A single methionine sits in a loop of the site considered here, near a patch of leucine, isoleucine and valine side chains bordered by acidic residues. The site belongs to the target, the toxin YoeB from Candidatus Collierbacteria, and the binder is a helical miniprotein of 87 residues.

Target sequence: MFTILPIDPEVIDQAKKHNLSKKFQKCCDLIVTNIVHPSLNVELMKPKQLEIYSFRIDRKYRALFLYQDNKQAIEIVAITVHYH

Starting binder sequence: EEEMLEEIEERLEELLEELSGSSGNRRFRKMIRLLLRWVRKAKESGDEVEEEEVLRFYRLFEAAADNGSPEDHREVDDGFLDFIQIN

This is the structural model for those sequences.
């Protein structure tokens, strides 16, 4: 179980801009209880040395995040467009 | 070489210091901290492949910063995210 650090207003604005607010919130609720849920499709991004991870919001968008506090917390840093 | 990574480390530390206290650059500062951590690990490892990888990435970051406009940190920030890819 993870704590999500307070989400930067910039990220909230990105979710609103792309009409993702509800989907993003559902993903956040799910990641707190089950980060390995298949729908989240958590992946380590390249370059792997930066240790940036992502979870899937829908077909087009992912949220980028960092593990914090010895992997007890998640810090969401951006919403970006990714297919695959 | 290791001296080049030391120069990069110092430059990133100076950049973080210059940006401290300013608003609107929080994500940018986070990205710089991640890159700084990678530079330090590459230095400590002595692995030539890791040194070349971090140098290649740093030059992309540097090029984005040098093409500045009134929105410099935003363009660098967006450019940084363009290099983050799914495996």

All structures and effects on binding described here are computed, resting on a structure prediction model's assessment of the interface rather than on measurement.

At the start, the binder's second helix lays M31, L34 and W38 across the target's nonpolar patch, while R26, R27, K30, R37 and K41 pair with the target's D8, E10, E75 and E51. The third helix meets target P47, Q49 and L50, and the fourth reaches the methionine, M45. Each mutant is made from the running best and compared with it, and all changes are in the binder.

With S23Q+L34V, predicted affinity falls sharply. Position 23 lies in a loop and makes no lasting target contact as either residue. On the second helix, V34 keeps the leucine's packing against target I52 and L66 and adds L50. These contacts do not explain the loss, and neither change can be blamed separately.

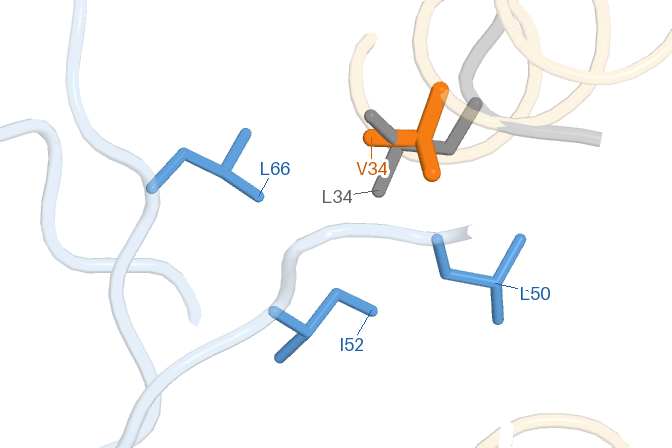
L34V beside target L50, I52 and L66, with the old side chain in gray, the new one in orange and the target's residues in blue. The close-ups each come from a single predicted structure, whose polar contacts are dashed; the description keeps to bonds found in a majority of the models.

L35M is predicted to diminish binding. The leucine, on the second helix, only grazes target L50, and methionine makes no steady contact. Binder R26 switches from target D8 to E10, while R27 loses E10 and A78. A more flexible side chain may seat the helix differently.

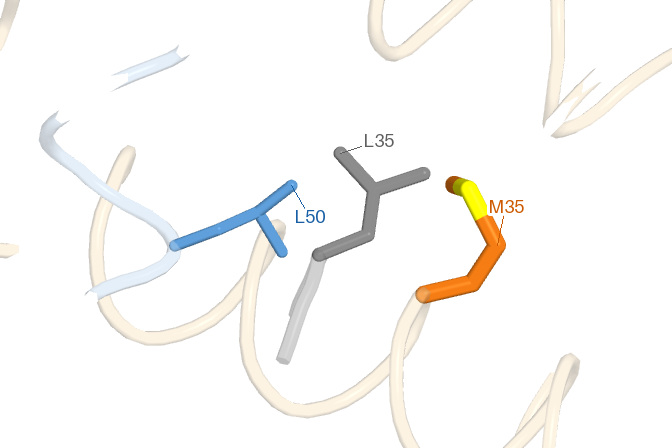
L35M shown with target L50.

S20A+S23Q leaves predicted affinity about the same. Neither position 20, on the first helix, nor the loop position 23 engages the target before or after, so the neutral result is unsurprising. The starting design remains the running best.

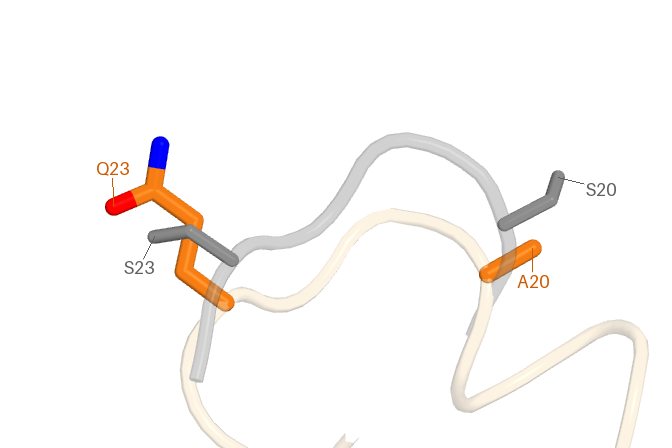
S20A+S23Q, with no target residue near enough to be drawn.

The modelled interface improves with K30T+R74N, which becomes the running best. K30, on the second helix, formed a salt bridge with target E75. The shorter threonine packs against target V77 instead, and binder R33 takes over the bridge. Position 74, on the fourth helix, has no steady contact either way. A compact residue at 30 may let the helix settle closer to the target's strand, though the two changes are not tested apart.

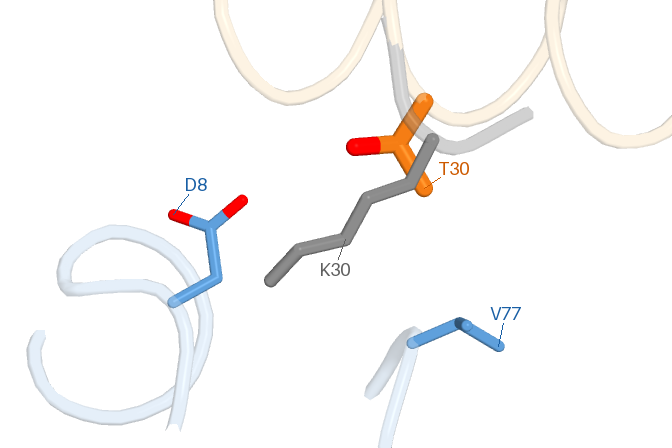
K30T with target D8 and V77, the old binder superimposed on the new pose.

S23Q+K41Y is far less likely to bind, by the model. Position 23 again stays clear of the target. K41, on the second helix, packed against target L50 and E51 and formed a salt bridge with the latter, whereas the uncharged tyrosine lies against P47 and Q49. The binder shifts, losing the contacts of T30 and L34 with target V77 and the bridge from R33 to target E75. Losing charge pairs may outweigh the new packing.

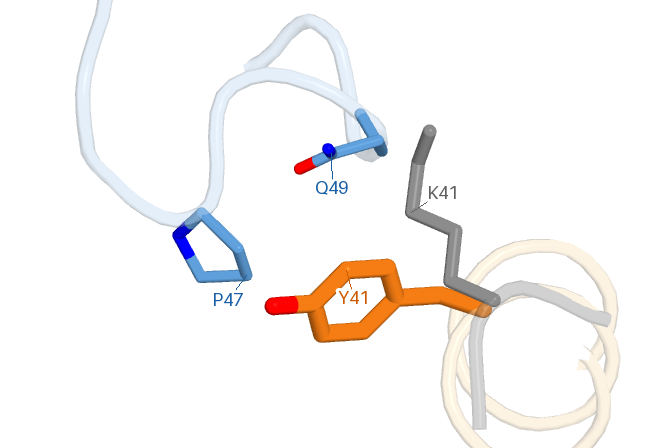
K41Y with target P47 and Q49, the old binder superimposed on the new pose.

Predicted affinity rises with S23Q+Q85L, and both changes are carried forward. Q85, on the fourth helix, made a backbone-to-backbone hydrogen bond with target K46. Leucine instead packs against target M45, I52 and L64, a nonpolar cluster well suited to it. The binder shifts, and R26 gives up its bridge to target D8 to pack on L5, hydrogen-bond to the P6 backbone and pair with E75. Since Q23 still makes no contact, leucine is the likelier source of the gain, although it is not isolated.

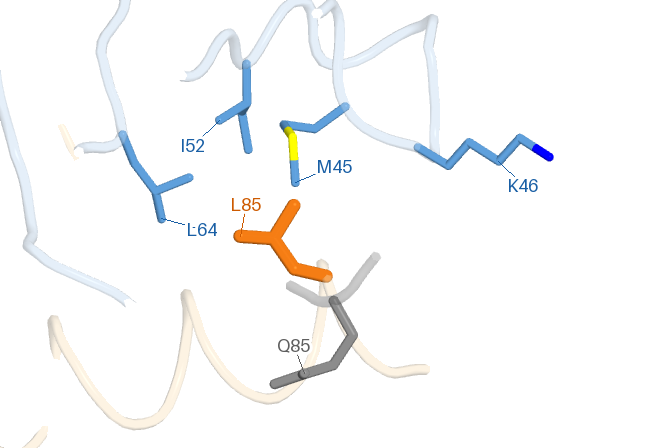
Q85L with target M45, K46, I52 and L64, the old binder superimposed on the new pose.

R37H lowers predicted affinity greatly. The arginine, on the second helix, packs against target L50 and hydrogen-bonds to its backbone. Histidine retains that bond and packs on target L66, but the binder adopts a different pose. A short, mostly neutral ring probably cannot match arginine's reach and charge so near target E51.

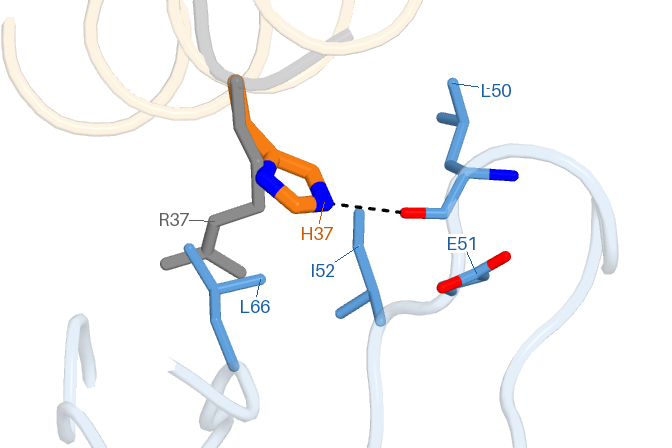
R37H with target L50, E51, I52 and L66, the old binder superimposed on the new pose.

Under R26T+M31K the modelled interface deteriorates severely. Threonine loses the arginine's links to target L5, P6 and E75 and touches only E10. Further along the second helix, M31 packed on target V77, whereas lysine finds no steady partner, and the pose changes. Removing a polar anchor and placing a charge by a nonpolar surface are both plausible causes.

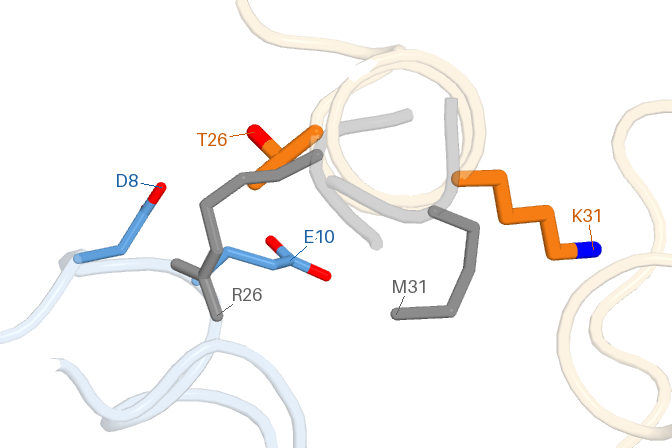
R26T+M31K with target D8 and E10, the old binder superimposed on the new pose.

W38F+D78R is predicted to diminish binding drastically. In the running best, W38 just brushes target L50, while D78, on the fourth helix, hydrogen-bonds to target Q14 close to the like-charged E10. Arginine might seem a better neighbor for that glutamate, but the model cannot place this mutant with confidence, so its contacts offer no explanation.

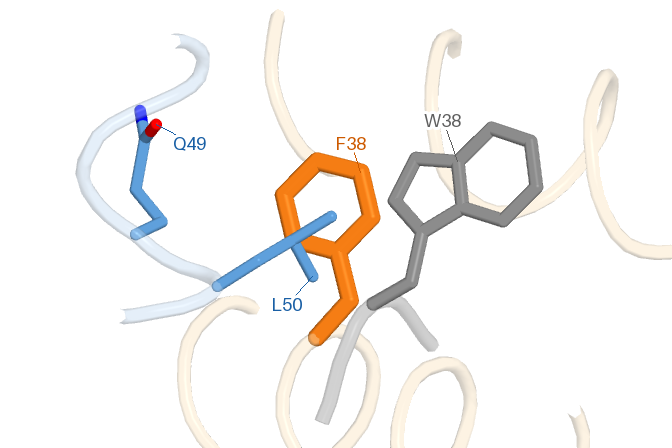
W38F shown with target Q49 and L50.

Predicted affinity is much lower for L34R+K41F. L34 packed against target L50 and I52. Arginine keeps L50 and bonds to its backbone but loses I52, while phenylalanine at 41 loses the lysine's contact with target Q49. The binder shifts, and R26 parts from target L5 and P6. A long, charged side chain probably fits poorly in the nonpolar patch, though F41 may share responsibility.

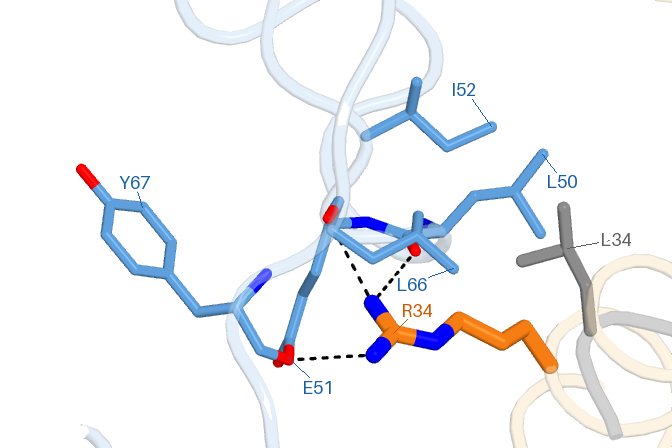
L34R with target L50, E51, I52, L66 and Y67.

E52A brings a steep fall in predicted affinity. This glutamate, on the binder's third helix, has no steady target contact, yet without it no reliable pose emerges. The interface does not account for this, and a role in the binder's own structure or charge balance is only a conjecture.

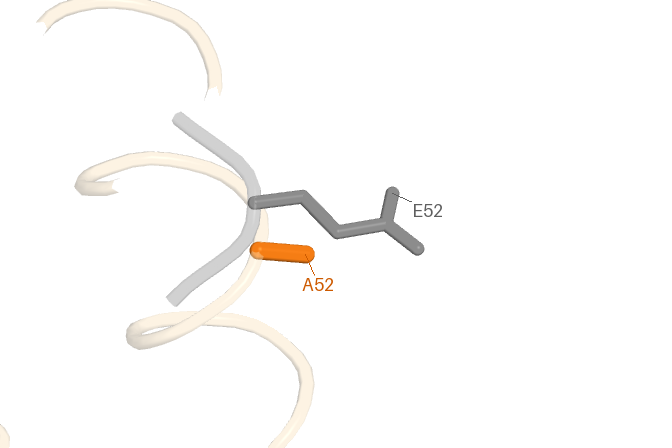
E52A superimposed on the earlier design's pose, with no target residue near enough to be drawn.

By the model, R27Q+W38F is much less likely to bind. R27, on the second helix, lay against target D8 and E10 and hydrogen-bonded to the V77 backbone, a setting that suits a long, positive side chain. The mutant's placement is too uncertain to assign new contacts. Both mutants containing W38F behave this way, which casts suspicion on the smaller ring without isolating it.

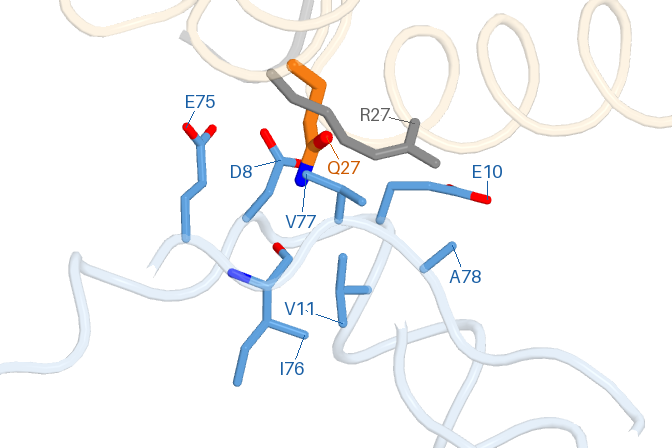
R27Q superimposed on the earlier design's pose, with target D8, E10, V11, E75, I76, V77 and A78.

K41Y alone makes little difference to predicted affinity and is not kept. Here the lysine only packs on target Q49, and tyrosine preserves that contact and adds P47. Binder W38 gains packing on target L50, while I84 loses target I52 and L85 loses M45. Unlike in the earlier K41Y mutant, the lysine has no salt bridge to surrender, which may explain the tolerance.

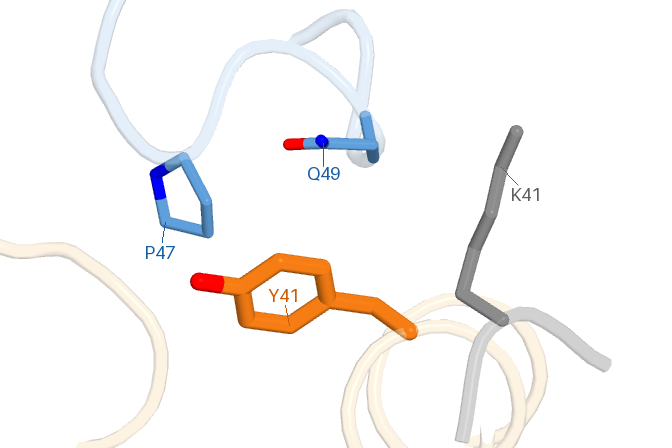
K41Y shown with target P47 and Q49.

R26K+L81F causes a large drop in predicted affinity. Lysine keeps the positive charge but pairs with target D8, abandoning L5, P6 and E75. On the fourth helix, L81 lightly touched target I52, V77 and A78, whereas the larger phenylalanine packs on L64 and A78. The binder shifts, and T30 loses its hydrogen bond to target E75. Arginine's branched, multiply bonding tip may be needed at 26, or the ring at 81 may be too bulky.

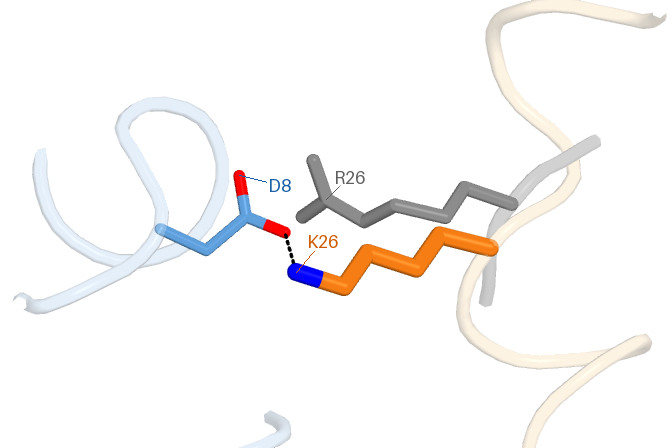
R26K with target D8, the old binder superimposed on the new pose.

L34V is predicted to boost binding and joins the running best. Valine retains the leucine's packing on target L50 and I52 and adds L66. Binder R37 gains a salt bridge with target E51 and W38 packs on target L50, although I84 and L85 lose target I52. The smaller side chain may let the helix nestle closer in this pose. The same change was part of a far poorer mutant of the starting design, so its value appears to depend on the surrounding sequence.

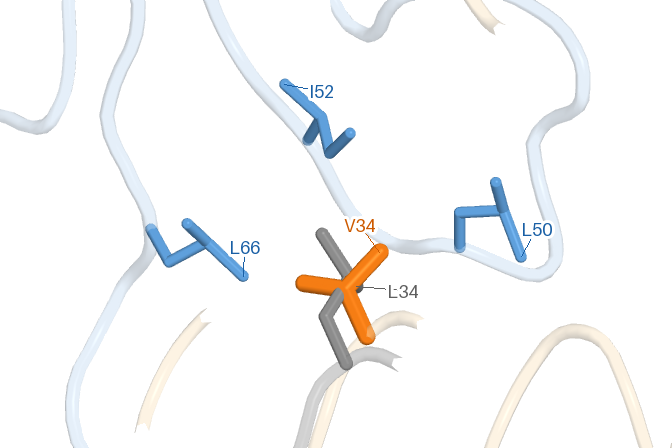
L34V shown with target L50, I52 and L66.

Predicted affinity is essentially unchanged by E2N+N67R. These positions, on the first and third helices, have no steady contact with the target in either form. The added positive charge finds no partner there, and the pair is not retained.

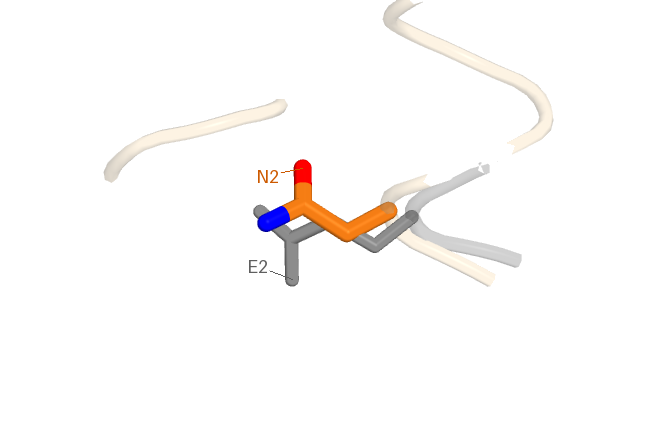
E2N, with no target residue near enough to be drawn.

The modelled interface deteriorates greatly with K41Y+L81I. Tyrosine touches target Q49 but loses the lysine's contact with P47. At 81, isoleucine exchanges the leucine's packing on target L64 for A78, and binder V34 loses target I52. Since K41Y was neutral on the preceding running best, suspicion falls on isoleucine, whose branch near the backbone may fit less well.

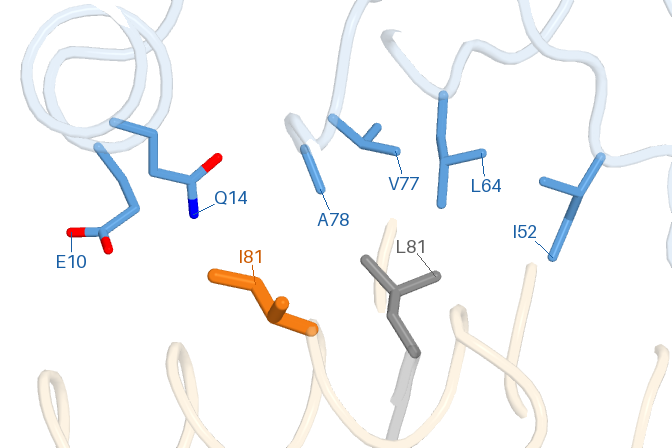
L81I with target E10, Q14, I52, L64, V77 and A78.

For G24A+L81I, predicted affinity is far lower. The loop position 24 makes no steady contact as glycine or alanine. I81 keeps target L64 this time and adds A78, so losing L64 cannot explain both isoleucine results. Binder R26 loses its packing on target L5, and R37 its packing on target L50. Isoleucine may disturb the fit indirectly, or alanine may constrain the loop.

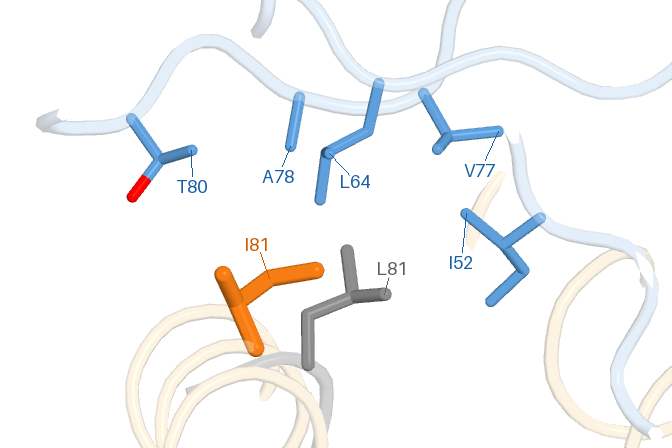
L81I with target I52, L64, V77, A78 and T80.

K41Y+V49E sends predicted affinity sharply down. Tyrosine keeps the lysine's contacts with target P47 and Q49, and binder position 49, on the third helix, touches the target as neither residue. Yet M31 loses target V77, V34 loses target L50 and I52, and D77 comes close to the like-charged target E10. The loosened packing could underlie the loss, but how either change produces it is unclear.

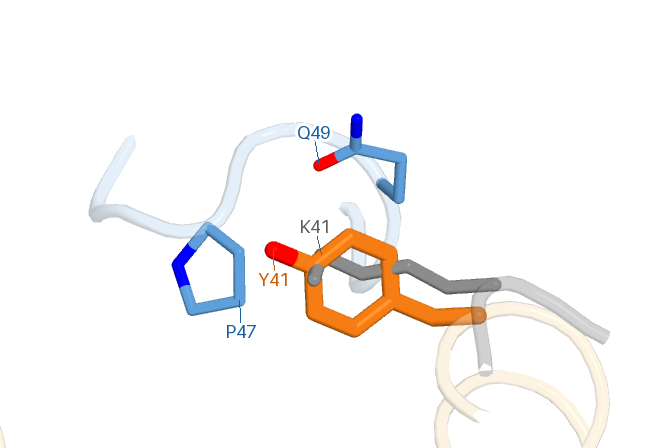
K41Y shown with target P47 and Q49.

The best design overall carries S23Q+K30T+L34V+R74N+Q85L. Its interface is modelled with confidence, and its predicted affinity is far higher than that of the start.

Final binder sequence: EEEMLEEIEERLEELLEELSGSQGNRRFRTMIRVLLRWVRKAKESGDEVEEEEVLRFYRLFEAAADNGSPEDHNEVDDGFLDFILIN

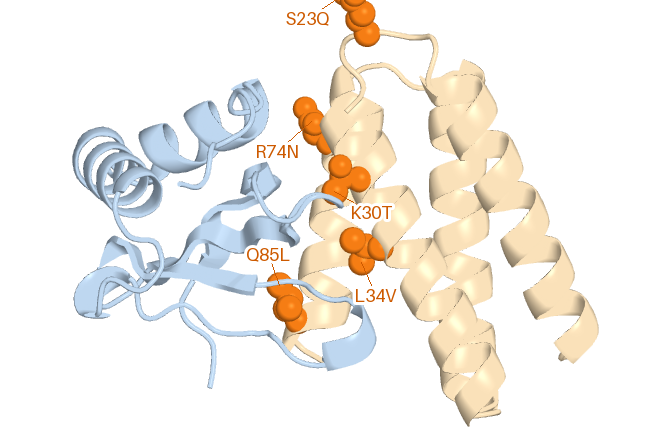
The whole final complex, with the target in pale blue, the binder in pale orange and the side chains that differ from the start as orange spheres.

The predictions favor a binder that covers this target's nonpolar patch with moderately sized aliphatic side chains. V34 sits on target L50, I52 and L66, M31 on V77, L81 on L64, and L85 on M45 and L64, while W38 and I84 flank target L50. Around this core, the model favors arginines. R26 engages target L5, the P6 backbone and E75, R27 meets D8, E10 and the V77 backbone, and R37 links the L50 backbone with E51. A small polar residue serves at 30, where threonine hydrogen-bonds to target E75. Lysine remains the safer choice at 41, beside target P47 and Q49, as tyrosine is at best neutral.

The predictions argue against replacing those arginines, putting charge at 31 or 34, shrinking W38, or exchanging L81 for isoleucine or phenylalanine, although most of this evidence comes from paired changes. They also favor keeping L35 and E52, whose individual replacement lowers predicted affinity even though they make little or no contact with the target.